# Substitutions in a Minibinder Against a Bacterial Acyl-CoA Dehydrogenase Family Protein

The target was a bacterial acyl-CoA dehydrogenase family protein.

Target sequence: MTAGLAGKNIQEHPDSALYRSNLGSVLGVTAIATHLGLTRAALSLVREKGQVKAIPYTFFTRQADSTAFQLQLAEAALKIDTAHLHAYRSADDVDRAAAQAEHLSMFLKTRVRADVGYVTETVCAALQTLLSAHGAASFAENNVLQRIWRDANTSARHGAVVGAVGYEAFGQVLAGLDQTLTPLI

Starting binder sequence: SNKKFEGKHVLYILPLLEQIGSVVVQLAKHAASENGDDKEITNRYVSRLEQLIRELAEAIKKK

Predicted structure:
């Protein structure tokens, strides 16, 4: 087995290795795009329902009239925009490297990996704010919001996505070190 | 030239994936609602999803 691996240093085409190197970053960025869409839809649902839902144990007959709800919507919307900006910067980094037929630098590879984790965490935080704004009904069996929240939080803990791995890899590079933490870049 | 993919392949694919995620949520919300068996609304969301999947498939094709 060991001799087989060492003896099978088969020459791959340089272009194939380049695409595989950049492909990891492509897959990372594309993996978070559906979560952005899910979270935008969650914001829309909470906004829509806020036009007709009361806040229990208050005088507000519509959540939308509450300053607290309005601030929660603004916070969630800004988090979604922040996640969008990071995801699309990473997409642009990958596309620009591909257009130039270049490997992503280790700096950009690790920044893309860190962005994947950061976007995922930011989406989870936005969803948490939206669930709090919507209220206890968020967790009813038939409410899609709790499903979105569960799916995003499960993905956030995946080894290829988790922020702790990406942040450490990027931090190594920022500190002037070689990245040694993960082969999944 | 293949304008859809020239230098912007991931940037083109991402909004399609976002829209697919959004439509899936809308469909799931509709299916769980009191009007969940309204086939006209279901068909609208399914048609949007089919269109997005076709666009994604075309975007993924090599040229």
């Amino acid at each position: 087995m060991t001799a087989g691996l060492a003896g099978k240093n088969i020459q791959e085409h340089p272009d194939s290795a380049l695409y595989r190197s950049n492909l990891g970053s492509v897959l990372g960025v594309t993996a978070i795009a559906t979560h952005l869409g899910l979270t935008r839809a969650a914001l829309s649902l909470v906004r829509e329902k806020g036009q007709v839902k009361a806040i229990p144990y208050t005088f507000f007959t519509r959540q939308a009239d509450s300053t607290a709800f309005q601030l929660q919507l603004a916070e969630a919307a800004l988090k979604i925009d922040t996640a969008h900006l990071h995801a699309y910067r990473s997409a642009d980094d990958v596309d620009r490297a591909a257009a130039q037929a270049e490997h992503l630098s280790m700096f950009l590879k690790t920044r893309v990996r860190a962005d994947v984790g950061y976007v995922t965490e930011t989406v989870c935080a936005a969803l948490q704010t939206l669930l709090s704004a919507h209220g206890a009904a968020s967790f009813a069996e038939n409410n899609v919001l709790q499903r979105i929240w569960r799916d995003a939080n499960t993905s956030a803990r995946h080894g290829a996505v988790v922020g702790a791995v990406g942040y450490e890899a990027f931090g190594q590079v920022l500190a002037g070190l070689d990245q040694t933490l993960t082969p999944l870049i | 030239s293949n304008k859809k993919f020239e230098g912007k392949h991931v940037l083109y694919i991402l909004p399609l994936l976002e829209q697919i995620g959004s439509v899936v949520v809308q469909l799931a919300k509709h299916a769980a609602s009191e009007n969940g068996d309204d086939k006209e609304i279901t068909n609208r969301y399914v048609s949007r999803l089919e269109q997005l999947i076709r666009e994604l498939a075309e975007a993924i094709k090599k040229k």

All structures and binding outcomes described here were computed, and none was measured experimentally.

## 1. K29I

The substitution K29I, in the binder's first helix, was predicted to improve binding. The starting design could not be placed reliably on the target, whereas this candidate docked with I29 against target L45 and V144. Exchanging a flexible, charged lysine for a branched hydrocarbon probably suited these nonpolar neighbours. The candidate became the running best.

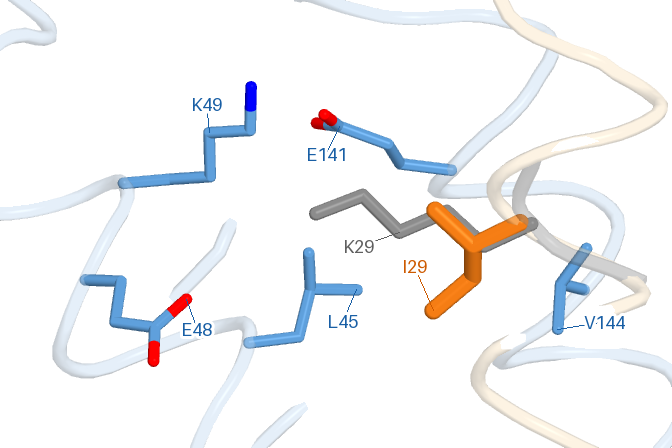
K29I near target L45, E48, K49, E141 and V144, with the old side chain in gray, the new one in orange and target residues in blue. Throughout, dashed lines are the polar contacts of just the one model drawn; a bond that most other predictions lack is treated as absent in the text.

## 2. L17D

With L17D, also in the first helix, predicted affinity was far lower. Binder L17 had rested on target T30, A33 and T34, and the aspartate candidate had no dependable binding mode. That helical patch offers methyl groups but no positive charge, so burying a carboxylate there was probably costly. Leucine was retained.

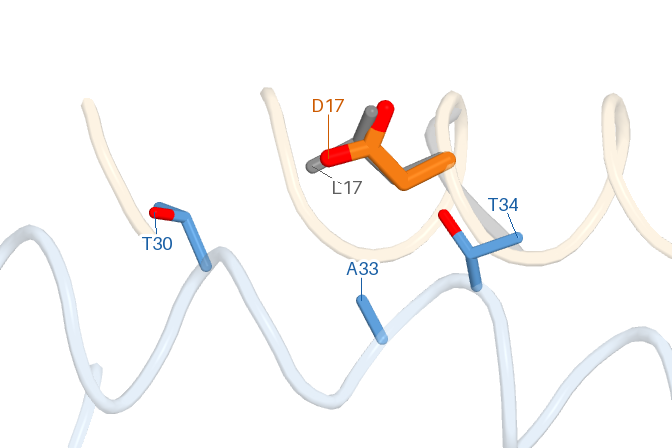
L17D beside target T30, A33 and T34.

## 3. E18A

At the next binder position, E18A was expected to hurt binding severely. The glutamate had formed a salt bridge with target R40 and a hydrogen bond to Y88, while lying against L36 and Y88. Alanine can supply neither polar interaction, which may explain why the candidate's placement became uncertain. The running best kept E18.

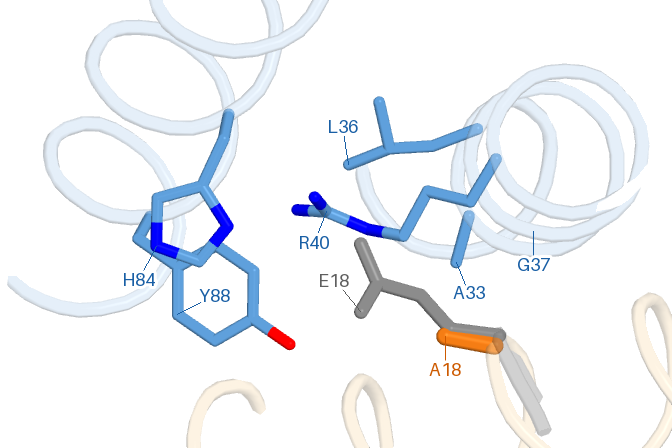
E18A, with the variant laid onto the earlier design's pose, among target A33, L36, G37, R40, H84 and Y88.

## 4. L11A

L11A, early in the first helix, was predicted to diminish binding. The leucine side chain had contacted target A91 and D92, and its backbone had hydrogen-bonded to D95. With alanine, no reliable arrangement of the complex emerged. Since alanine has the same backbone groups, lost side-chain packing was the likelier cause. The substitution was dropped.

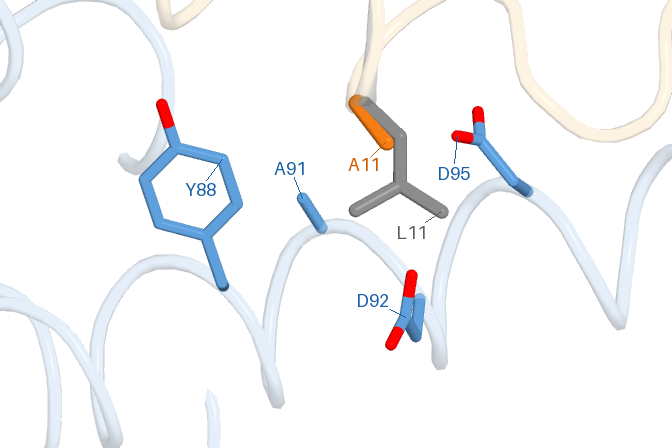
L11A beside target Y88, A91, D92 and D95.

## 5. L11M

L11M left predicted affinity about the same. Methionine preserved the contacts with target A91 and D92 and the backbone hydrogen bond to D95, and it also reached Y88. A flexible hydrophobic chain apparently served as well as leucine, and the running best stayed as it was.

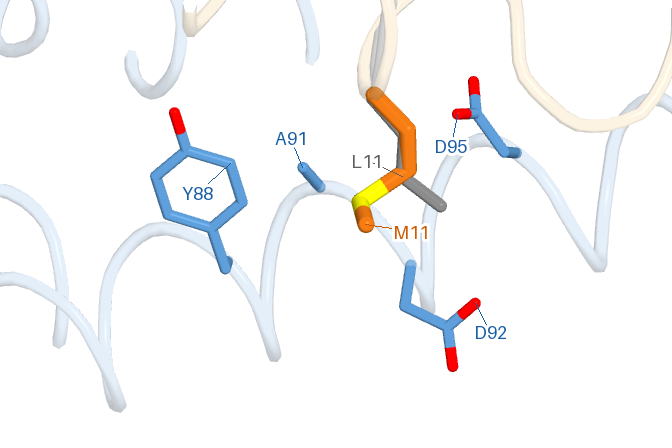
L11M with target Y88, A91, D92 and D95.

## 6. L11Y

L11Y was expected neither to help nor to hurt appreciably. Tyrosine met target Y88, A91 and D92 and kept the backbone bond to D95. Elsewhere, binder L14 gained contact with target A91, and binder E18 with target G37. Taken with the alanine and methionine candidates, this suggested that position 11 needed bulk but tolerated different shapes. L11 remained.

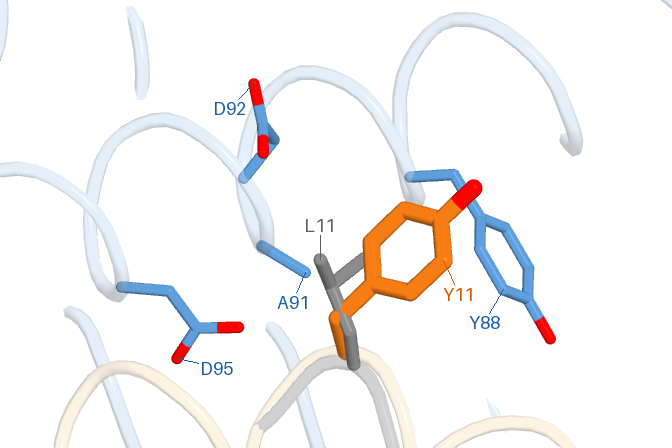
L11Y near target Y88, A91, D92 and D95.

## 7. S22I

S22I, midway along the first helix, was predicted to boost binding. Serine had only grazed target G37, L38 and A41, whereas isoleucine settled against G37. Glycine leaves an open spot on a helix surface, and the larger nonpolar side chain plausibly covered it better. The substitution was carried forward alongside K29I.

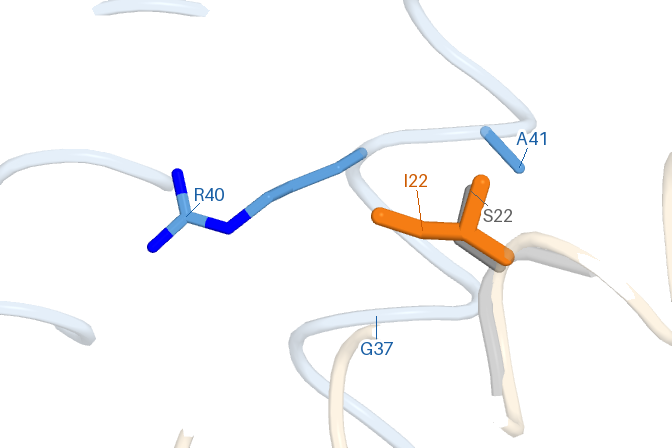
S22I beside target G37, R40 and A41.

## 8. A32F

Predicted affinity was lower with A32F, late in the first helix. Alanine had sat against target A140, while phenylalanine contacted N142 instead, and binder V25 gained contact with target V144. The ring may have been too large for the alanine's place, ending up beside a polar residue less suited to it. A32 was kept.

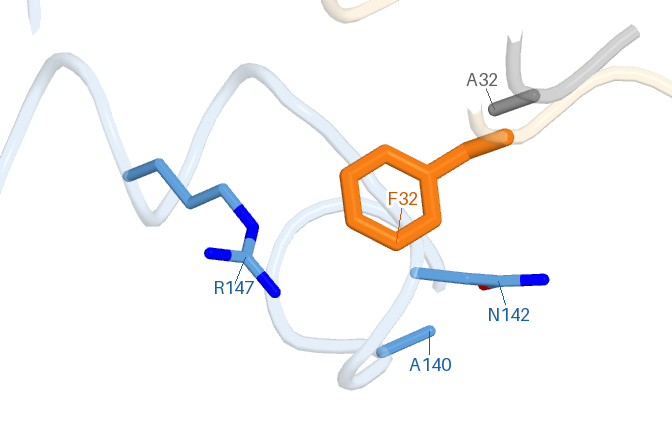
A32F near target A140, N142 and R147.

## 9. H9P

H9P, at the start of the first helix, was expected to help binding. Histidine's backbone hydrogen bond to target D95 gave way to proline contacts with target A17 and L18. Binder K8 also gained contact with target D95, and binder I13 with target T30. Proline is well tolerated in a helix's first turn, where its rigid, nonpolar ring may have steadied the backbone while fitting these hydrophobic neighbours. This candidate became the running best.

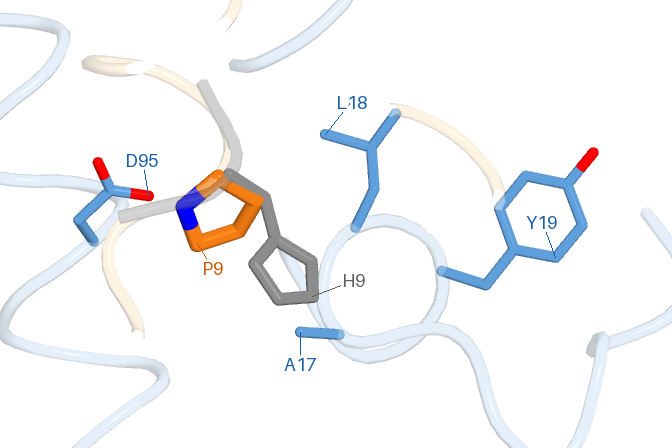
H9P with target A17, L18, Y19 and D95.

## 10. L14V

The first-helix substitution L14V was predicted to impair binding greatly. Leucine had spanned target V29, T30, A33, Y88 and A91, but valine reached only A33 and Y88. Binder I13 lost target T30, and binder E18 exchanged packing against target Y88 for R40. Valine is shorter and branches closer to the backbone, so it probably left this largely nonpolar pocket underfilled. The running best retained L14.

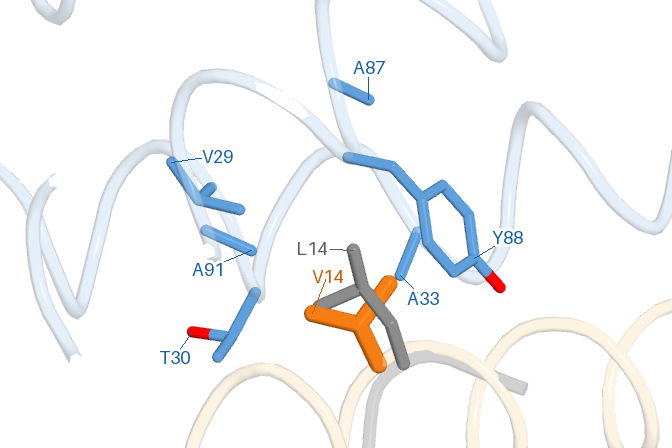
L14V among target V29, T30, A33, A87, Y88 and A91.

## 11. P15Y

With P15Y, predicted affinity was higher. Proline had lain against target Y88, which tyrosine only brushed. Binder L14 gained target A87, and binder I60 formed a backbone hydrogen bond to target Y19, but binder V10, I13 and E18 lost packing against target V26, T30 and Y88, respectively. These mixed changes did not clearly explain the result; removing a proline from within the first helix may have regularized its backbone. P15Y was carried forward.

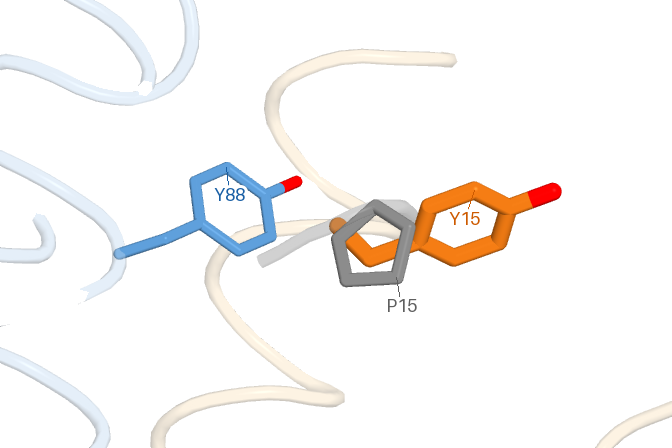
P15Y beside target Y88.

## 12. L17Q

L17Q was predicted to diminish binding. Of leucine's target partners T30, A33 and T34, glutamine kept only A33. Binder P9 also lost target A17 and L18, and binder I13 lost target L18, although binder V10 gained target V26. Together with L17D, this suggested a preference for a nonpolar side chain, with a neutral amide less disruptive than a charge. Leucine stayed.

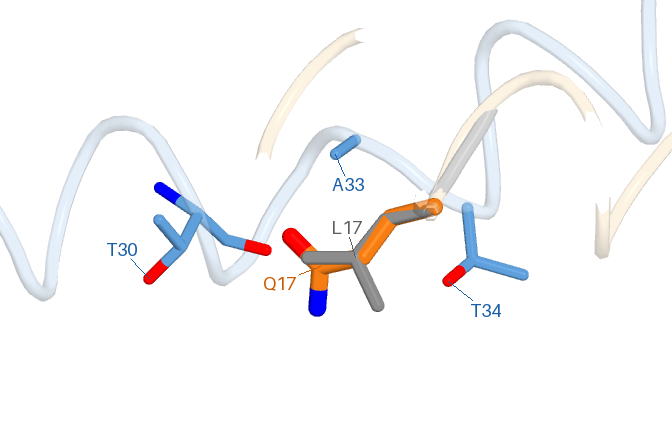
L17Q near target T30, A33 and T34.

## 13. K63L

K63L, at the binder's C-terminus, made little difference to predicted affinity. Lysine's backbone had hydrogen-bonded with target S16, whereas leucine merely skimmed target V26. Binder V10 gained target V26, while binder P9 lost target A17 and L18 and binder I13 lost target L18. The same secondary shifts had accompanied L17Q, which suggested that they alone did not account for that candidate's decline. K63L was not adopted.

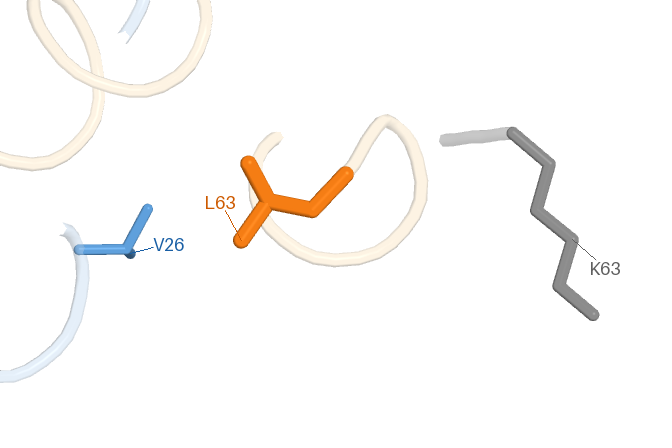
K63L near target V26, with the old binder laid onto the new pose.

## 14. V24E

Predicted affinity was essentially unchanged by V24E in the first helix. Valine had made no consistent target contact, and glutamate touched target L38 only lightly. Binder A28 gained target V144, and binder K63 gained packing and a salt bridge with target D15, without evident net benefit. Position 24 was probably exposed enough to accommodate a charge. The running best kept valine.

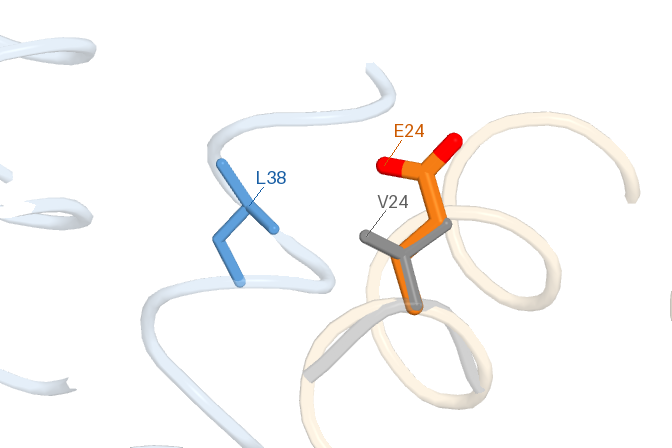
V24E beside target L38.

## 15. P9E

P9E was expected to hurt binding. Glutamate restored the backbone hydrogen bond to target D95 and contacted Y19, but gave up proline's contacts with target A17 and L18. Binder V10 gained target Y19 and V94, while binder I13 lost target L18 and binder I60 lost its bond to Y19. The recovered backbone bond apparently could not compensate for removing the ring, and P9 was retained.

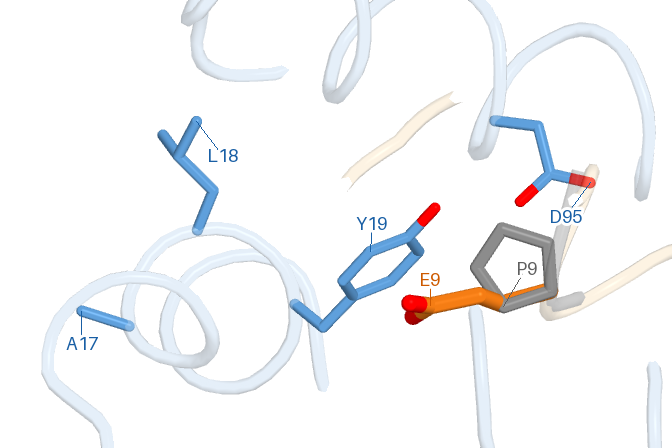
P9E with target A17, L18, Y19 and D95.

## 16. P9Q

P9Q was predicted to impair binding. Glutamine lay against target L18, hydrogen-bonded to that residue's backbone and used its own backbone to bond with D95, but lacked proline's contact with A17. Binder K63 gained target D15, and binder I60 lost its bond to target Y19. Histidine, glutamate and glutamine had all trailed proline, pointing to the ring's rigidity or fit more than to charge. Proline remained.

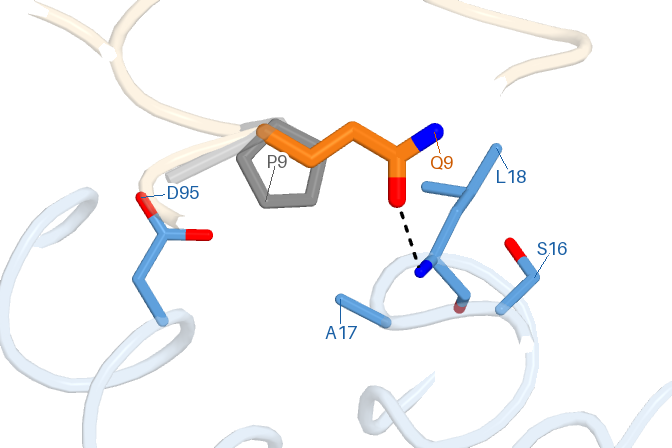
P9Q near target S16, A17, L18 and D95.

## 17. K63V

With K63V, predicted affinity was about the same. Valine contacted target Y19 in place of lysine's backbone bonds to S16. Binder P9 moved from target A17 and L18 to Y19, binder V10 gained target Y19 and V26, and binder I13 lost target L18. As with K63L, this end of the interface seemed to allow comparable alternative arrangements. The running best was unchanged.

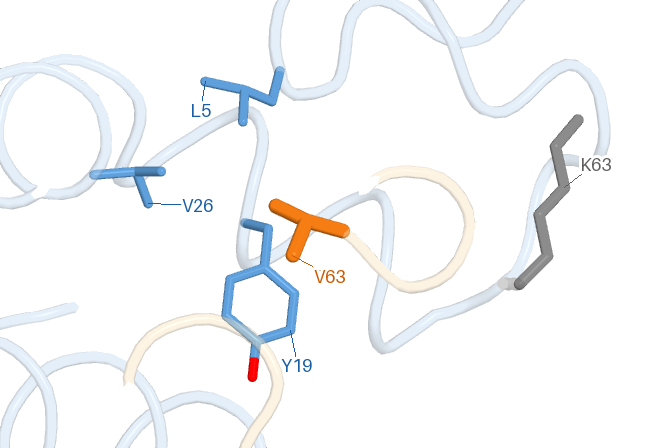
K63V near target L5, Y19 and V26, with the old binder laid onto the new pose.

## 18. V25G

V25G, in the first helix, was predicted to improve binding. Valine had pressed against target L38, A41 and I148, while glycine made only glancing contact with L38 and A41. However, binder V24, A28 and I29 gained contacts with target L38, V144 and A41, respectively. Although glycine generally destabilizes helices, removing the side chain may have let this stretch sit closer to the target. The substitution was kept.

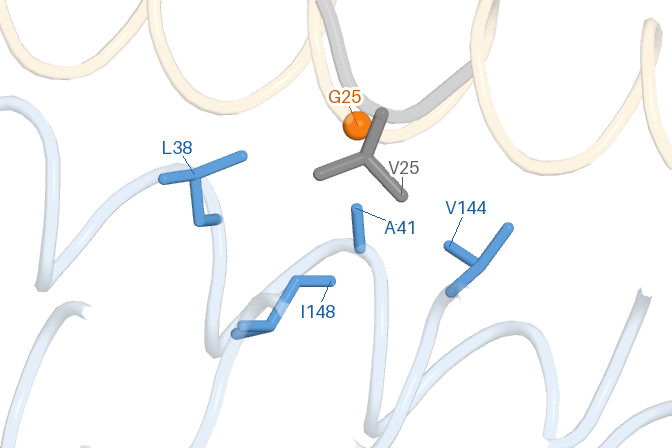
V25G among target L38, A41, V144 and I148.

## The best design and the target's preferences

The V25G candidate was the best overall, combining H9P, P15Y, S22I, V25G and K29I. Its predicted affinity was far higher than that of the starting design, and its interface was modelled with confidence.

Final binder sequence: SNKKFEGKPVLYILYLLEQIGIVVGQLAIHAASENGDDKEITNRYVSRLEQLIRELAEAIKKK

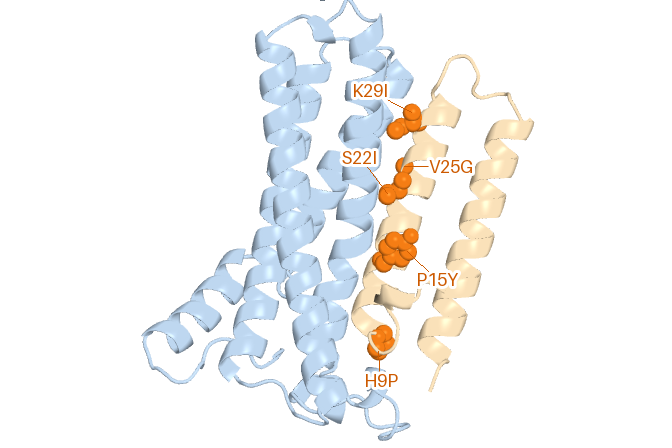
The whole final complex, with the target in pale blue, the binder in pale orange and side chains that differ from the start as orange spheres.

The binder's first helix carried most of the modelled interface, with positions 14, 17 and 18 showing the largest losses on substitution. The predictions favored leucine's reach at 14, among target V29, A33, A87 and Y88, and a nonpolar side chain at 17, over target T30, A33 and T34. At 18 they favored glutamate, paired with target R40 and Y88.

Around this centre, they favored proline at binder position 9, a sizeable hydrophobic residue at 11, tyrosine over proline at 15, and isoleucine at 22 and 29, facing target G37 and L45, respectively. Small residues were preferred at 25 and 32, while 24 and 63 tolerated the substitutions tried.

The predictions argued against shortening binder residues 11, 14 or 18, placing polar side chains at 9 or 17, and adding an aromatic ring at 32. They favored hydrophobic bulk where the target appeared to leave room for it, and small residues where the binder's helix ran close to the target surface.